# A minibinder interface on a Spirochaetota macro domain

The target was a macro domain-containing protein from Spirochaetota, and the sequence used may represent one domain of it.

Target sequence: MIEIIQGNLLKQPAEVLVNPINADIIYDKGIPFFIKKIGGDEIEKEAVKYFPAKLGDVFVTKAGALQAKYVIHIVNRQFSKRTSYVLLQKSMCRVFEKAADLNVKDMAIPPIYNRFSPEITARILTDALQESFSLYPKLKNIRIYIVIFDREAYQIFYHVFKNSFPDLVKDIQSQ

Starting design, a 63-residue minibinder: SVKEKEMIELAKKTLKQDPAFKAYYDAFKAAHGGNPALDEDEEIMQIYRRWAVEKGIPIPDDD

This is the structural model for those sequences.
Amino acid sequence: MIEIIQGNLLKQPAEVLVNPINADIIYDKGIPFFIKKIGGDEIEKEAVKYFPAKLGDVFVTKAGALQAKYVIHIVNRQFSKRTSYVLLQKSMCRVFEKAADLNVKDMAIPPIYNRFSPEITARILTDALQESFSLYPKLKNIRIYIVIFDREAYQIFYHVFKNSFPDLVKDIQSQ
Amino acid sequence: SVKEKEMIELAKKTLKQDPAFKAYYDAFKAAHGGNPALDEDEEIMQIYRRWAVEKGIPIPDDD
């Protein structure tokens, strides 16, 4: 089951939250800021032991005061380094591998932006998920929430995911 | 890249000239160790970028 949700990642109940983070492991803005603000300093203290990090690294921490058991951090940015479609795709495969190994019921994933349009960002994620379903059979037992704040990006992600996984994506309800 | 070389040079200069950064760097290395996938200059730069943010010193954003 995949569900595309317009909403706030930090308010989505899930056993795993995915956090896009820079290679410097700095929690000063965006999703990392709110993870630290709501979850507490212990998340950053655990994360720093993976420093110094590189673009494409994936690591797991406990979730502190967040309504989750774990945070899976994906390094999607590094100063003066360019990502690529393939690097982000492989990094997201590592995120799904970690999730499968944690034996969780569900996970919440925000868009993992870096220099690509929302449509390309969504395609990277669907390519990674399709590859990961093949590599990690346990992943099919995990409910996946894709949580997007922006309405326009939400509609793009829904379309891309529904086209890639027509039988797994929960239909949006007419309101 | 040119931006990376400039940031590394700033970080290395600051390591030599600013006792506060030197103390931070030494404490960080003692507590966290290194990443074998990074060379020493890249590591100094990354530690500098963390210190600068903590001090409120502007640094270029990630691209």
């Amino acid at each position: 089951m995949i569900e595309i949700i317009q909403g706030n990642l930090l308010k989505q109940p899930a056993e795993v939250l995915v956090n896009p983070i820079n290679a410097d492991i700095i929690y000063d803005k965006g999703i990392p800021f709110f993870i630290k603000k709501i979850g507490g300093d212990e998340i950053e203290k655990e994360a720093v032991k993976y420093f110094p990090a590189k673009l494409g690294d994936v690591f797991v921490t406990k979730a502190g005061a967040l309504q989750a058991k774990y945070v899976i951090h994906i390094v999607n940015r590094q100063f003066s380094k360019r990502t690529s479609y393939v690097l982000l795709q492989k990094s997201m495969c590592r995120v799904f591998e970690k999730a499968a190994d944690l034996n969780v019921k569900d996970m919440a994933i925000p868009p993992i932006y870096n220099r690509f349009s929302p449509e390309i960002t969504a395609r990277i994620l669907t390519d990674a998920l399709q590859e990961s379903f093949s590599l990690y059979p346990k992943l099919k037992n995990i409910r996946i929430y894709i949580v997007i704040f922006d309405r326009e990006a939400y509609q793009i992600f829904y379309h891309v995911f529904k086209n890639s996984f027509p039988d797994l994506v929960k239909d949006i309800q007419s309101q | 890249s040119v931006k990376e070389k400039e940031m590394i040079e700033l970080a290395k200069k600051t390591l030599k000239q600013d006792p506060a950064f030197k103390a931070y760097y030494d404490a960080f290395k003692a507590a966290h160790g290194g990443n074998p996938a990074l060379d020493e200059d890249e590591e100094i730069m990354q530690i500098y970028r963390r210190w600068a943010v903590e001090k409120g010193i502007p640094i270029p954003d990630d691209d």

The site was built mainly from target loops. D24, I25 and I26 lay at its centre, near the helical residue E44. On one side, V48, F51 and P52 formed a nonpolar patch. On the other, the segment from R77 to K81 presented F79 among polar and basic neighbours. The starting binder laid helix 3 across the centre, met the nonpolar patch with helix 2 and the following loop, and brought both termini to the F79 segment.

All structures and binding effects were predictions from computer-generated interfaces, and none was measured. Each mutant was made from, and compared with, the best design at that point, here called the working design.

## The central aspartate and its flanks

The first mutant carried R49→Q in helix 3, where the arginine formed a salt bridge with target D24 and lay against target F79. The modelled interaction became far weaker, and the binder could not be placed reliably. Glutamine is shorter and neutral, so it probably replaced neither the charge pairing nor the long surface offered to the aromatic ring.

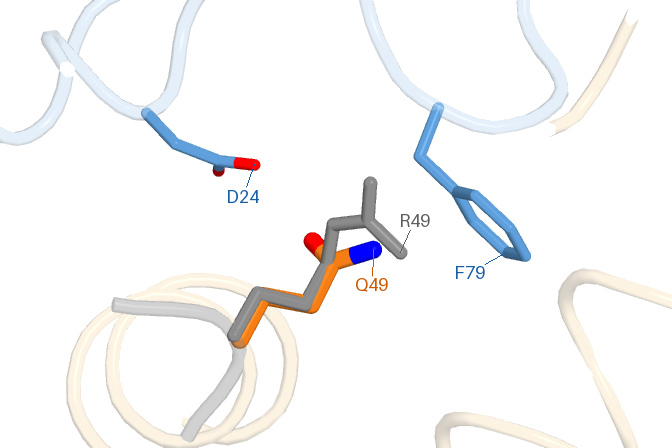
Binder edit R49→Q beside target D24 and F79, with the old side chain in gray, the new one in orange and target residues in blue. Dashes in these pictures mark polar contacts in a single prediction; only those that persist from model to model count as bonds in the text.

In helix 2, F28→Y added a hydroxyl to a ring that touched target V48 and F51. Predicted strength was essentially unchanged, and the edit was not kept. The tyrosine contacted target F51 and P52, while binder H32 lost target V48 and binder R50 lost target I26. The patch appeared to accept either aromatic ring, with some rearrangement.

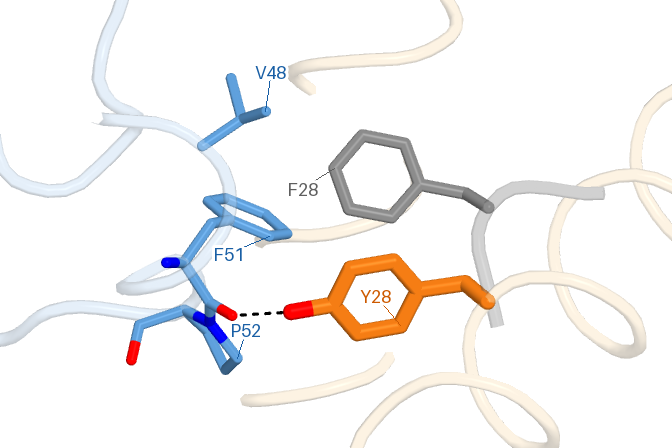
Binder edit F28→Y with target V48, F51 and P52.

A37→W enlarged a residue in the loop before helix 3 that had only grazed target K54. This left the modelled interaction about as strong as before, and alanine was retained. The indole did rest against K54, but contact with a flexible lysine at the edge of the site may have been worth little.

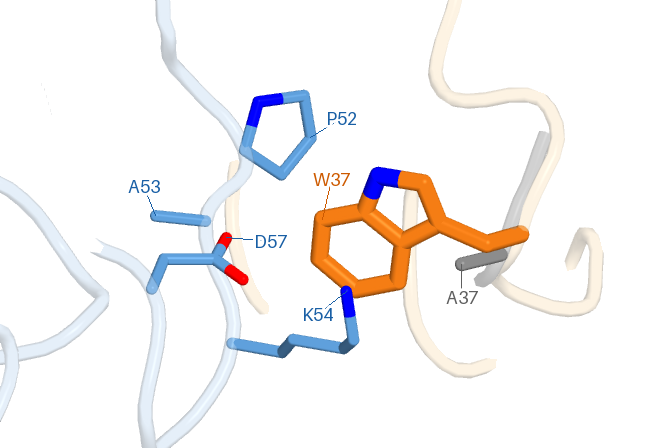
Binder edit A37→W with target P52, A53, K54 and D57.

In the binder's C-terminal tail, D62→Y replaced an aspartate that touched target R77, Q78 and F79, hydrogen-bonded to the F79 backbone and sat near the like charge of target D24. The modelled interaction grew stronger, and this mutant became the working design. Y62 gave up the backbone bond but stayed against R77, Q78 and F79, while adding contacts and hydrogen bonds to target N22 and D24. The gain plausibly came from exchanging charge repulsion for a ring with a well-placed hydroxyl.

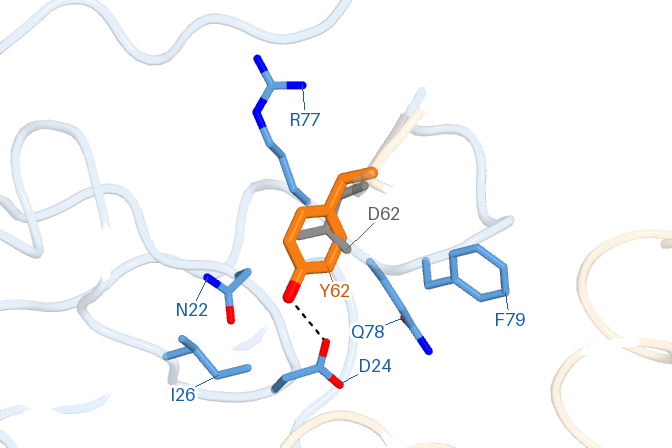
Binder edit D62→Y with target N22, D24, I26, R77, Q78 and F79.

R49→Q was then made with Y62 present, the arginine still pairing with target D24 and touching target F79. Once more the predicted interaction was much weaker, with no dependable binding arrangement. The tyrosine's hydrogen bond to D24 apparently could not stand in for the arginine.

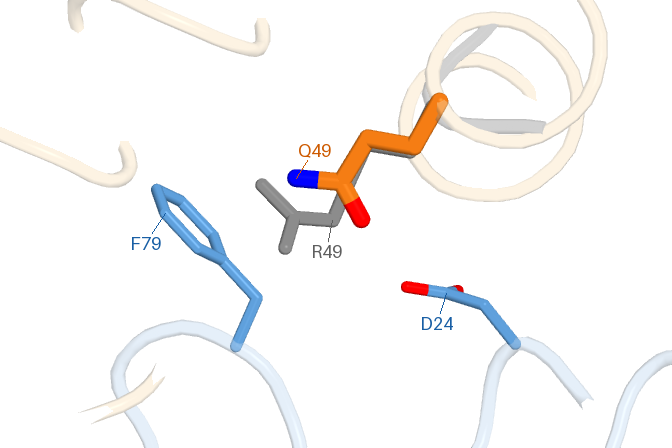
Binder edit R49→Q with target D24 and F79.

## The nonpolar patch and the binder's termini

One mutant combined E4→D in helix 1 with H32→L in helix 2. The glutamate had formed a salt bridge with target K81, and the histidine had touched target V48. Together the edits strengthened the modelled interaction, and both entered the working design. D4 kept the salt bridge and added a hydrogen bond to target S80, while L32 reached target F51 as well as V48.

Elsewhere, binder K3 met target F79, binder E42 hydrogen-bonded to target Q78, and binder E43 settled against target F51. Binder N35 and A37 lost their contacts with target P52 and K54, respectively. Leucine may have suited the nonpolar patch and the shorter acid the polar segment, but their contributions could not be separated.

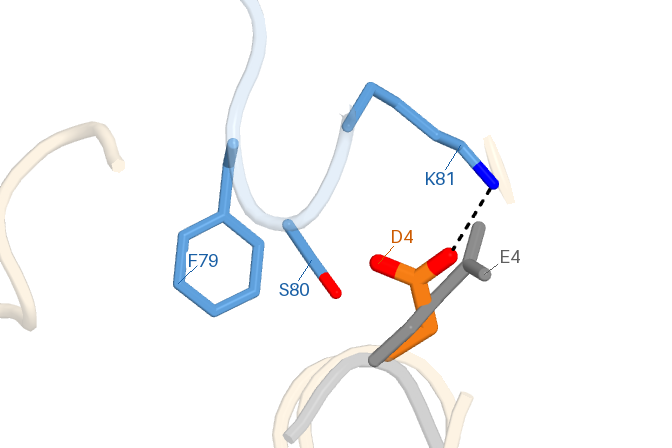
Binder edit E4→D with target F79, S80 and K81.

I47→Y and D63→W were also introduced together. I47 in helix 3 had rested on target F51, whereas the terminal D63 made only glancing contact with target R77, K81 and N114. Computed strength fell sharply. Y47 touched target F51 and P52, and W63 touched target R77, N114 and R115. Some contacts formed elsewhere, but binder F28 lost both target V48 and F51, and binder K3 lost target F79. The tyrosine may have crowded F28 off the patch, although the tryptophan could also have been responsible.

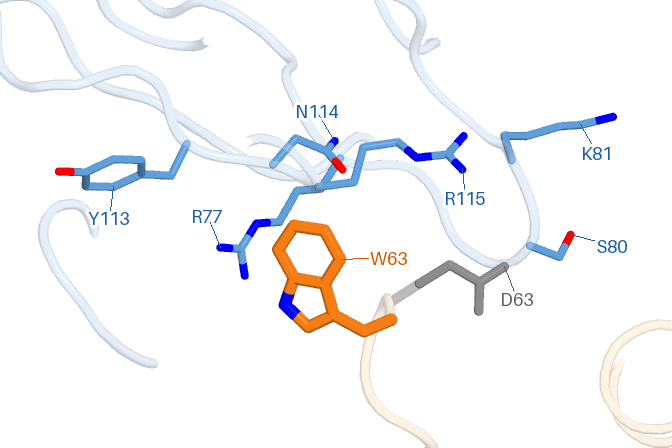
Binder edit D63→W with target R77, S80, K81, Y113, N114 and R115.

## Helix 3 and the C-terminal tail

R50→E reversed a charge in helix 3. The arginine had hydrogen-bonded to the backbone of target D24 and I25, contacted target D24, I26 and F51, and formed a salt bridge with target E44. The result was a far weaker modelled interaction without a credible placement. Glutamate cannot donate those hydrogen bonds and would probably have been repelled by the target's acids.

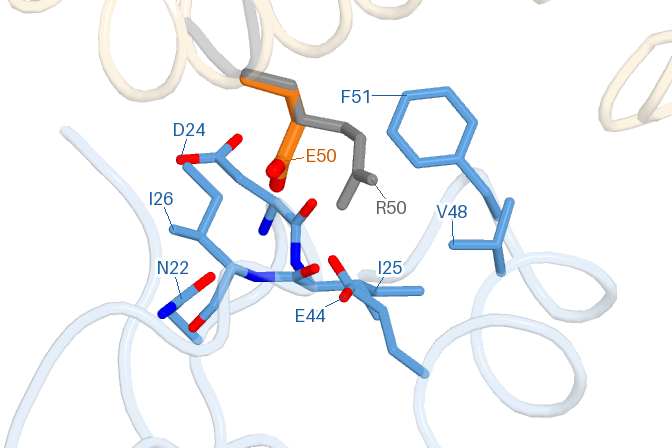
Binder edit R50→E, overlaid on the earlier design's pose, with target D24, I25, I26, E44 and F51.

One turn earlier, Q46→E altered a glutamine that lay against target F51 and hydrogen-bonded to the backbone of target A23 and A53. The predicted interaction weakened greatly, and the binder's position became uncertain. The two side chains are nearly the same shape, which suggested that the cost lay in losing the amide donor and placing a negative charge near backbone carbonyls.

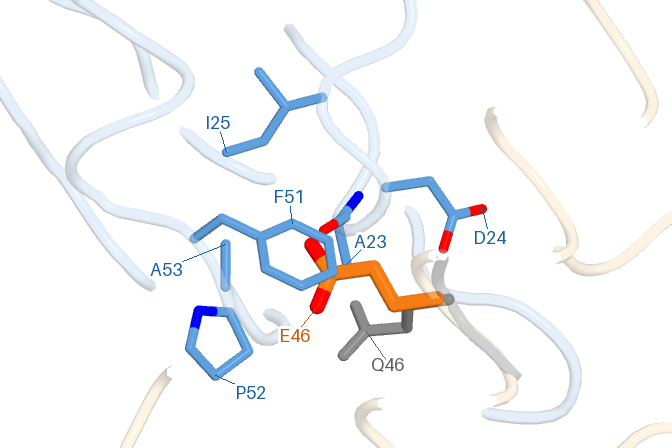
Binder edit Q46→E, overlaid on the earlier design's pose, with target A23, D24, I25, F51, P52 and A53.

R49→T put a small, branched, polar residue in place of the arginine that spanned target D24 and F79. This mutant was modelled as interacting far more weakly, and it yielded no trustworthy complex. Threonine presumably lacked both the reach and the charge that the position required.

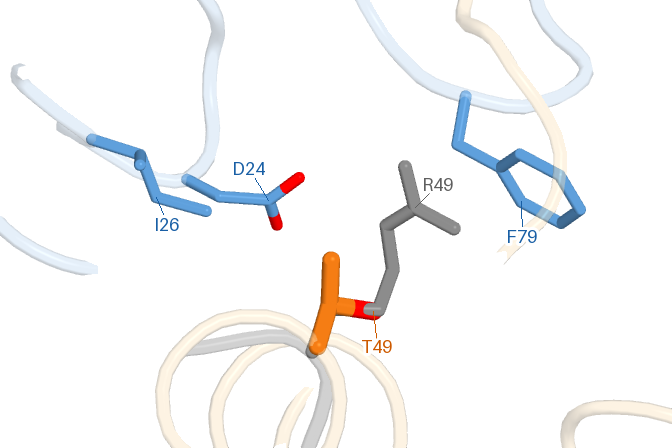
Binder edit R49→T with target D24, I26 and F79.

At the C-terminus, D63→V replaced the acid that skimmed target R77, K81 and N114. The modelled interaction held steady, and the working design kept its aspartate. V63 touched target S80 and hydrogen-bonded through its backbone to R77, while binder K3 lost target F79. Such a bond needs no particular side chain, consistent with a minor role for the acid.

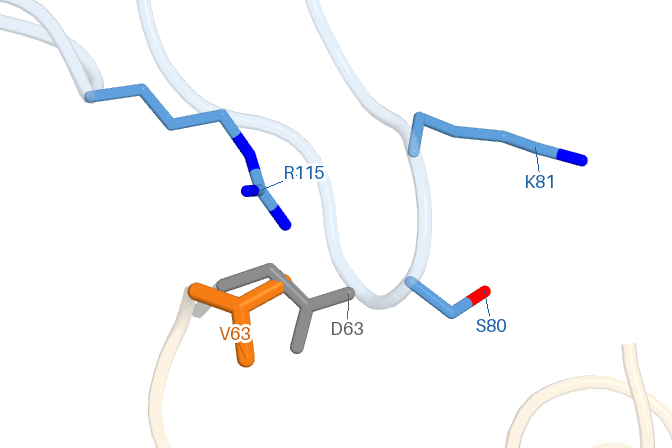
Binder edit D63→V with target S80, K81 and R115.

The next mutant paired E43→K with M45→I in helix 3, where the original residues touched target F51 and F79, respectively. A large drop in predicted strength followed. K43 only brushed target P52, while I45 stayed on F79. Binder Q46 still touched target A23 but lost its hydrogen bond there. Binder E42 left target Q78 to pair with target K81, which lost its salt bridge to binder D4. These shifts suggested a less favourable seating of the helix, for which neither edit could be singled out.

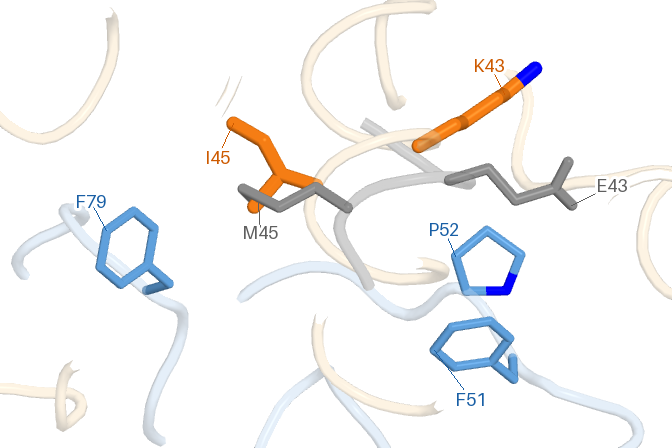
Binder edits E43→K and M45→I with target F51, P52 and F79.

Y62→W enlarged the tail residue that hydrogen-bonded to target N22 and D24 and lay along target R77, Q78 and F79. The modelled interaction became much weaker. Tryptophan touched all of these residues, added target I26 and K29, and kept the bond to D24. However, the N22 hydrogen bond disappeared, as did the contact between binder E43 and target F51. Tyrosine's size and hydroxyl geometry probably mattered more than broader coverage.

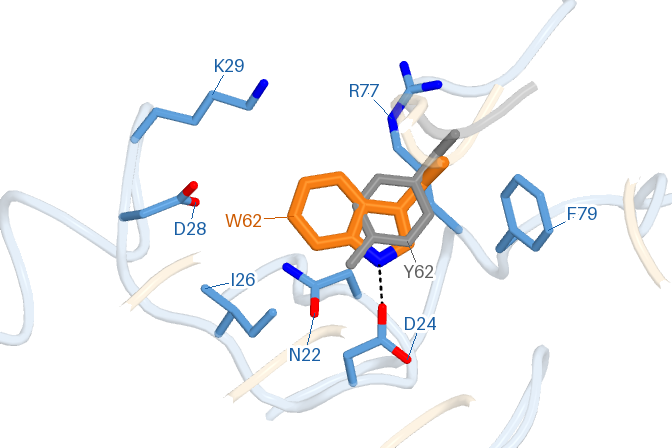
Binder edit Y62→W with target N22, D24, I26, D28, K29, R77 and F79.

## The surfaces around target F51 and F79

F28→R was made alongside D63→Q. The helix 2 phenylalanine had covered target V48 and F51, and the terminal aspartate had lightly touched target R77, K81 and N114. The pair greatly weakened the computed interaction. R28 scarcely reached V48 and F51, Q63 remained peripheral, and among other shifts binder V53 lost target D28. Because valine had been tolerated at position 63, exchanging a ring for a charge at the nonpolar patch seemed the likelier cause, though it was not tested alone.

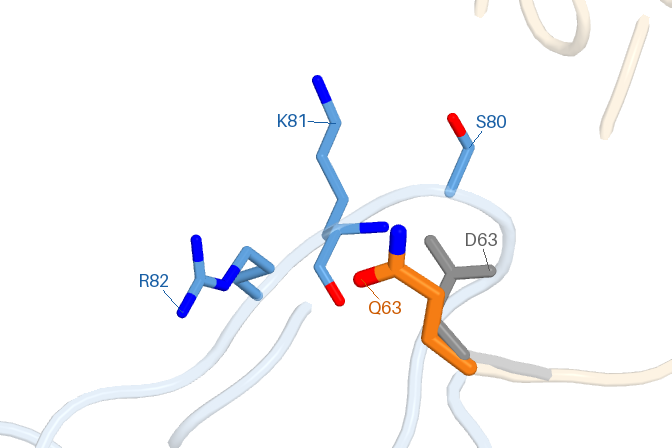
Binder edit D63→Q with target S80, K81 and R82.

R49→I substituted a nonpolar side chain for the arginine that paired with target D24 and leaned on target F79. The modelled interaction was weaker, though the loss was smaller than with glutamine or threonine. I49 touched both residues without a salt bridge. Binder Q46 gained a hydrogen bond to D24, and binder I59 met F79 as binder K3 and P60 left it. Hydrophobic contact seemed to preserve part of the arginine's role.

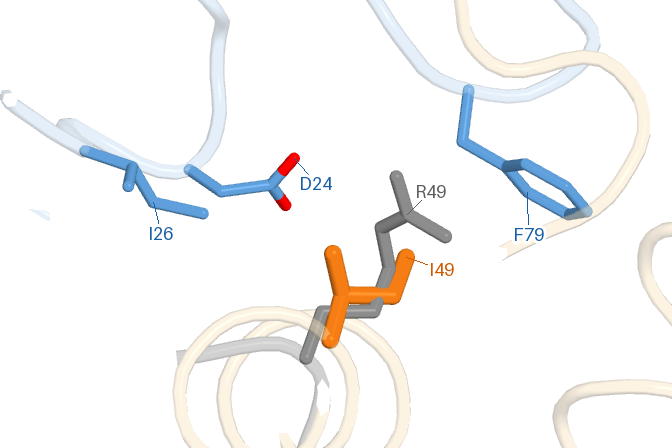
Binder edit R49→I with target D24, I26 and F79.

At the N-terminus, S1→T added a methyl group to a residue that hydrogen-bonded to target S80. There was no appreciable change in predicted strength, and the edit was not carried forward. Threonine made the same bond, and its methyl apparently found nothing useful to contact.

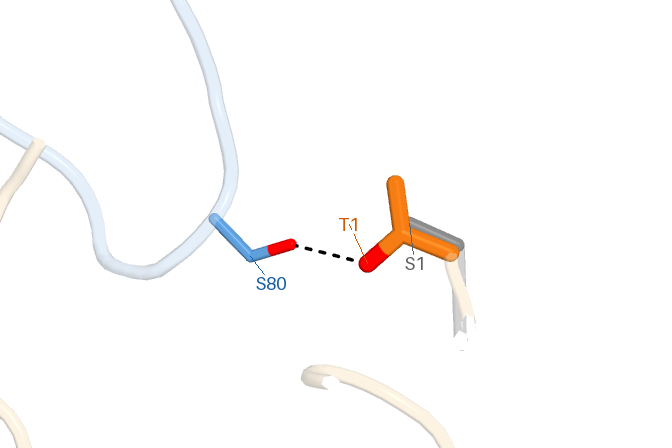
Binder edit S1→T with target S80.

E43→A trimmed the helix 3 glutamate that lay against target F51. The modelled interaction became far stronger, and the mutant was adopted as the working design. Alanine itself hardly reached F51, but binder L38 now lay against that ring and binder A37 against target P52. Removing a long, charged side chain probably spared the cost of shielding it from water and let the binder's loop settle onto the patch. This reading also fitted the earlier mutant containing K43, another long, charged residue.

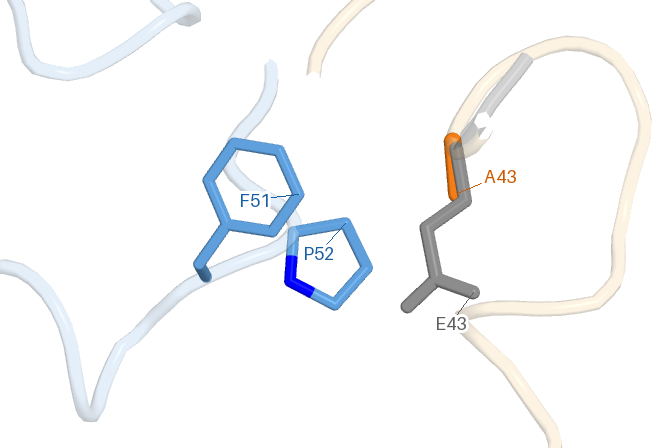
Binder edit E43→A with target F51 and P52.

F28→V and R50→S shortened two side chains at once. F28 had contacted target V48 and F51, while R50 had bonded to the backbone of target D24 and I25, touched target I26 and F51, and paired with target E44. Predicted binding was far weaker, and no reliable complex emerged. Serine was unlikely to reproduce the arginine's network, and valine may have covered less of the patch, but their effects were not isolated.

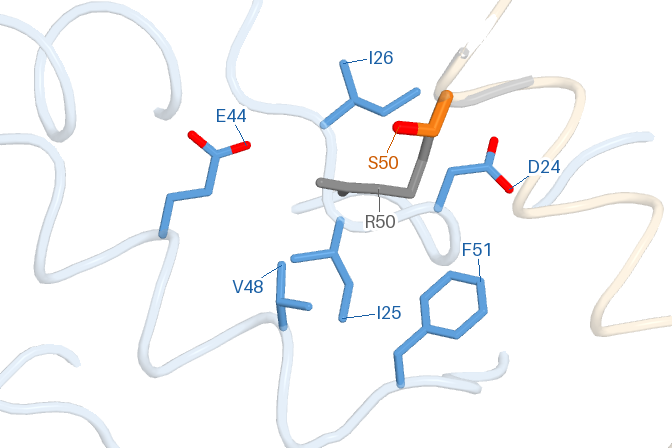
Binder edit R50→S, overlaid on the earlier design's pose, with target D24, I25, I26, E44, V48 and F51.

## The whole interface

The best design overall carried E4→D, H32→L, E43→A and D62→Y. Its interface was predicted with confidence, and its modelled interaction was far stronger than that of the starting design.

Final sequence: SVKDKEMIELAKKTLKQDPAFKAYYDAFKAALGGNPALDEDEAIMQIYRRWAVEKGIPIPDYD

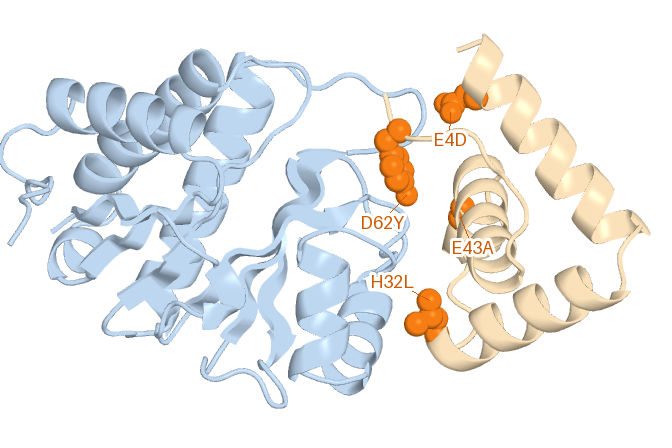
The final complex, with the target in pale blue, the binder in pale orange and side chains that differ from the start as orange spheres.

At the centre of the site, the predictions favoured hydrogen-bond donors on binder helix 3: glutamine at 46 for the backbone of target A23 and A53, arginine at 49 for target D24 and F79, and arginine at 50 for target E44 and the D24–I25 backbone. Tyrosine at binder position 62 extended this network to target N22 and was preferred to both aspartate and tryptophan.

Around target V48, F51 and P52, they favoured a nonpolar binder surface, with an aromatic ring at 28, aliphatic residues at 32, 38 and 47, and a small residue such as alanine at 43. Support for leucine at 32, and for aspartate at 4 facing target S80 and K81, came only from the two together. Binder positions 1, 37 and 63 tolerated the single edits tried without benefit. The predictions argued against acids at 46, 50 or 62, loss of either central arginine, and long, charged side chains against the nonpolar patch.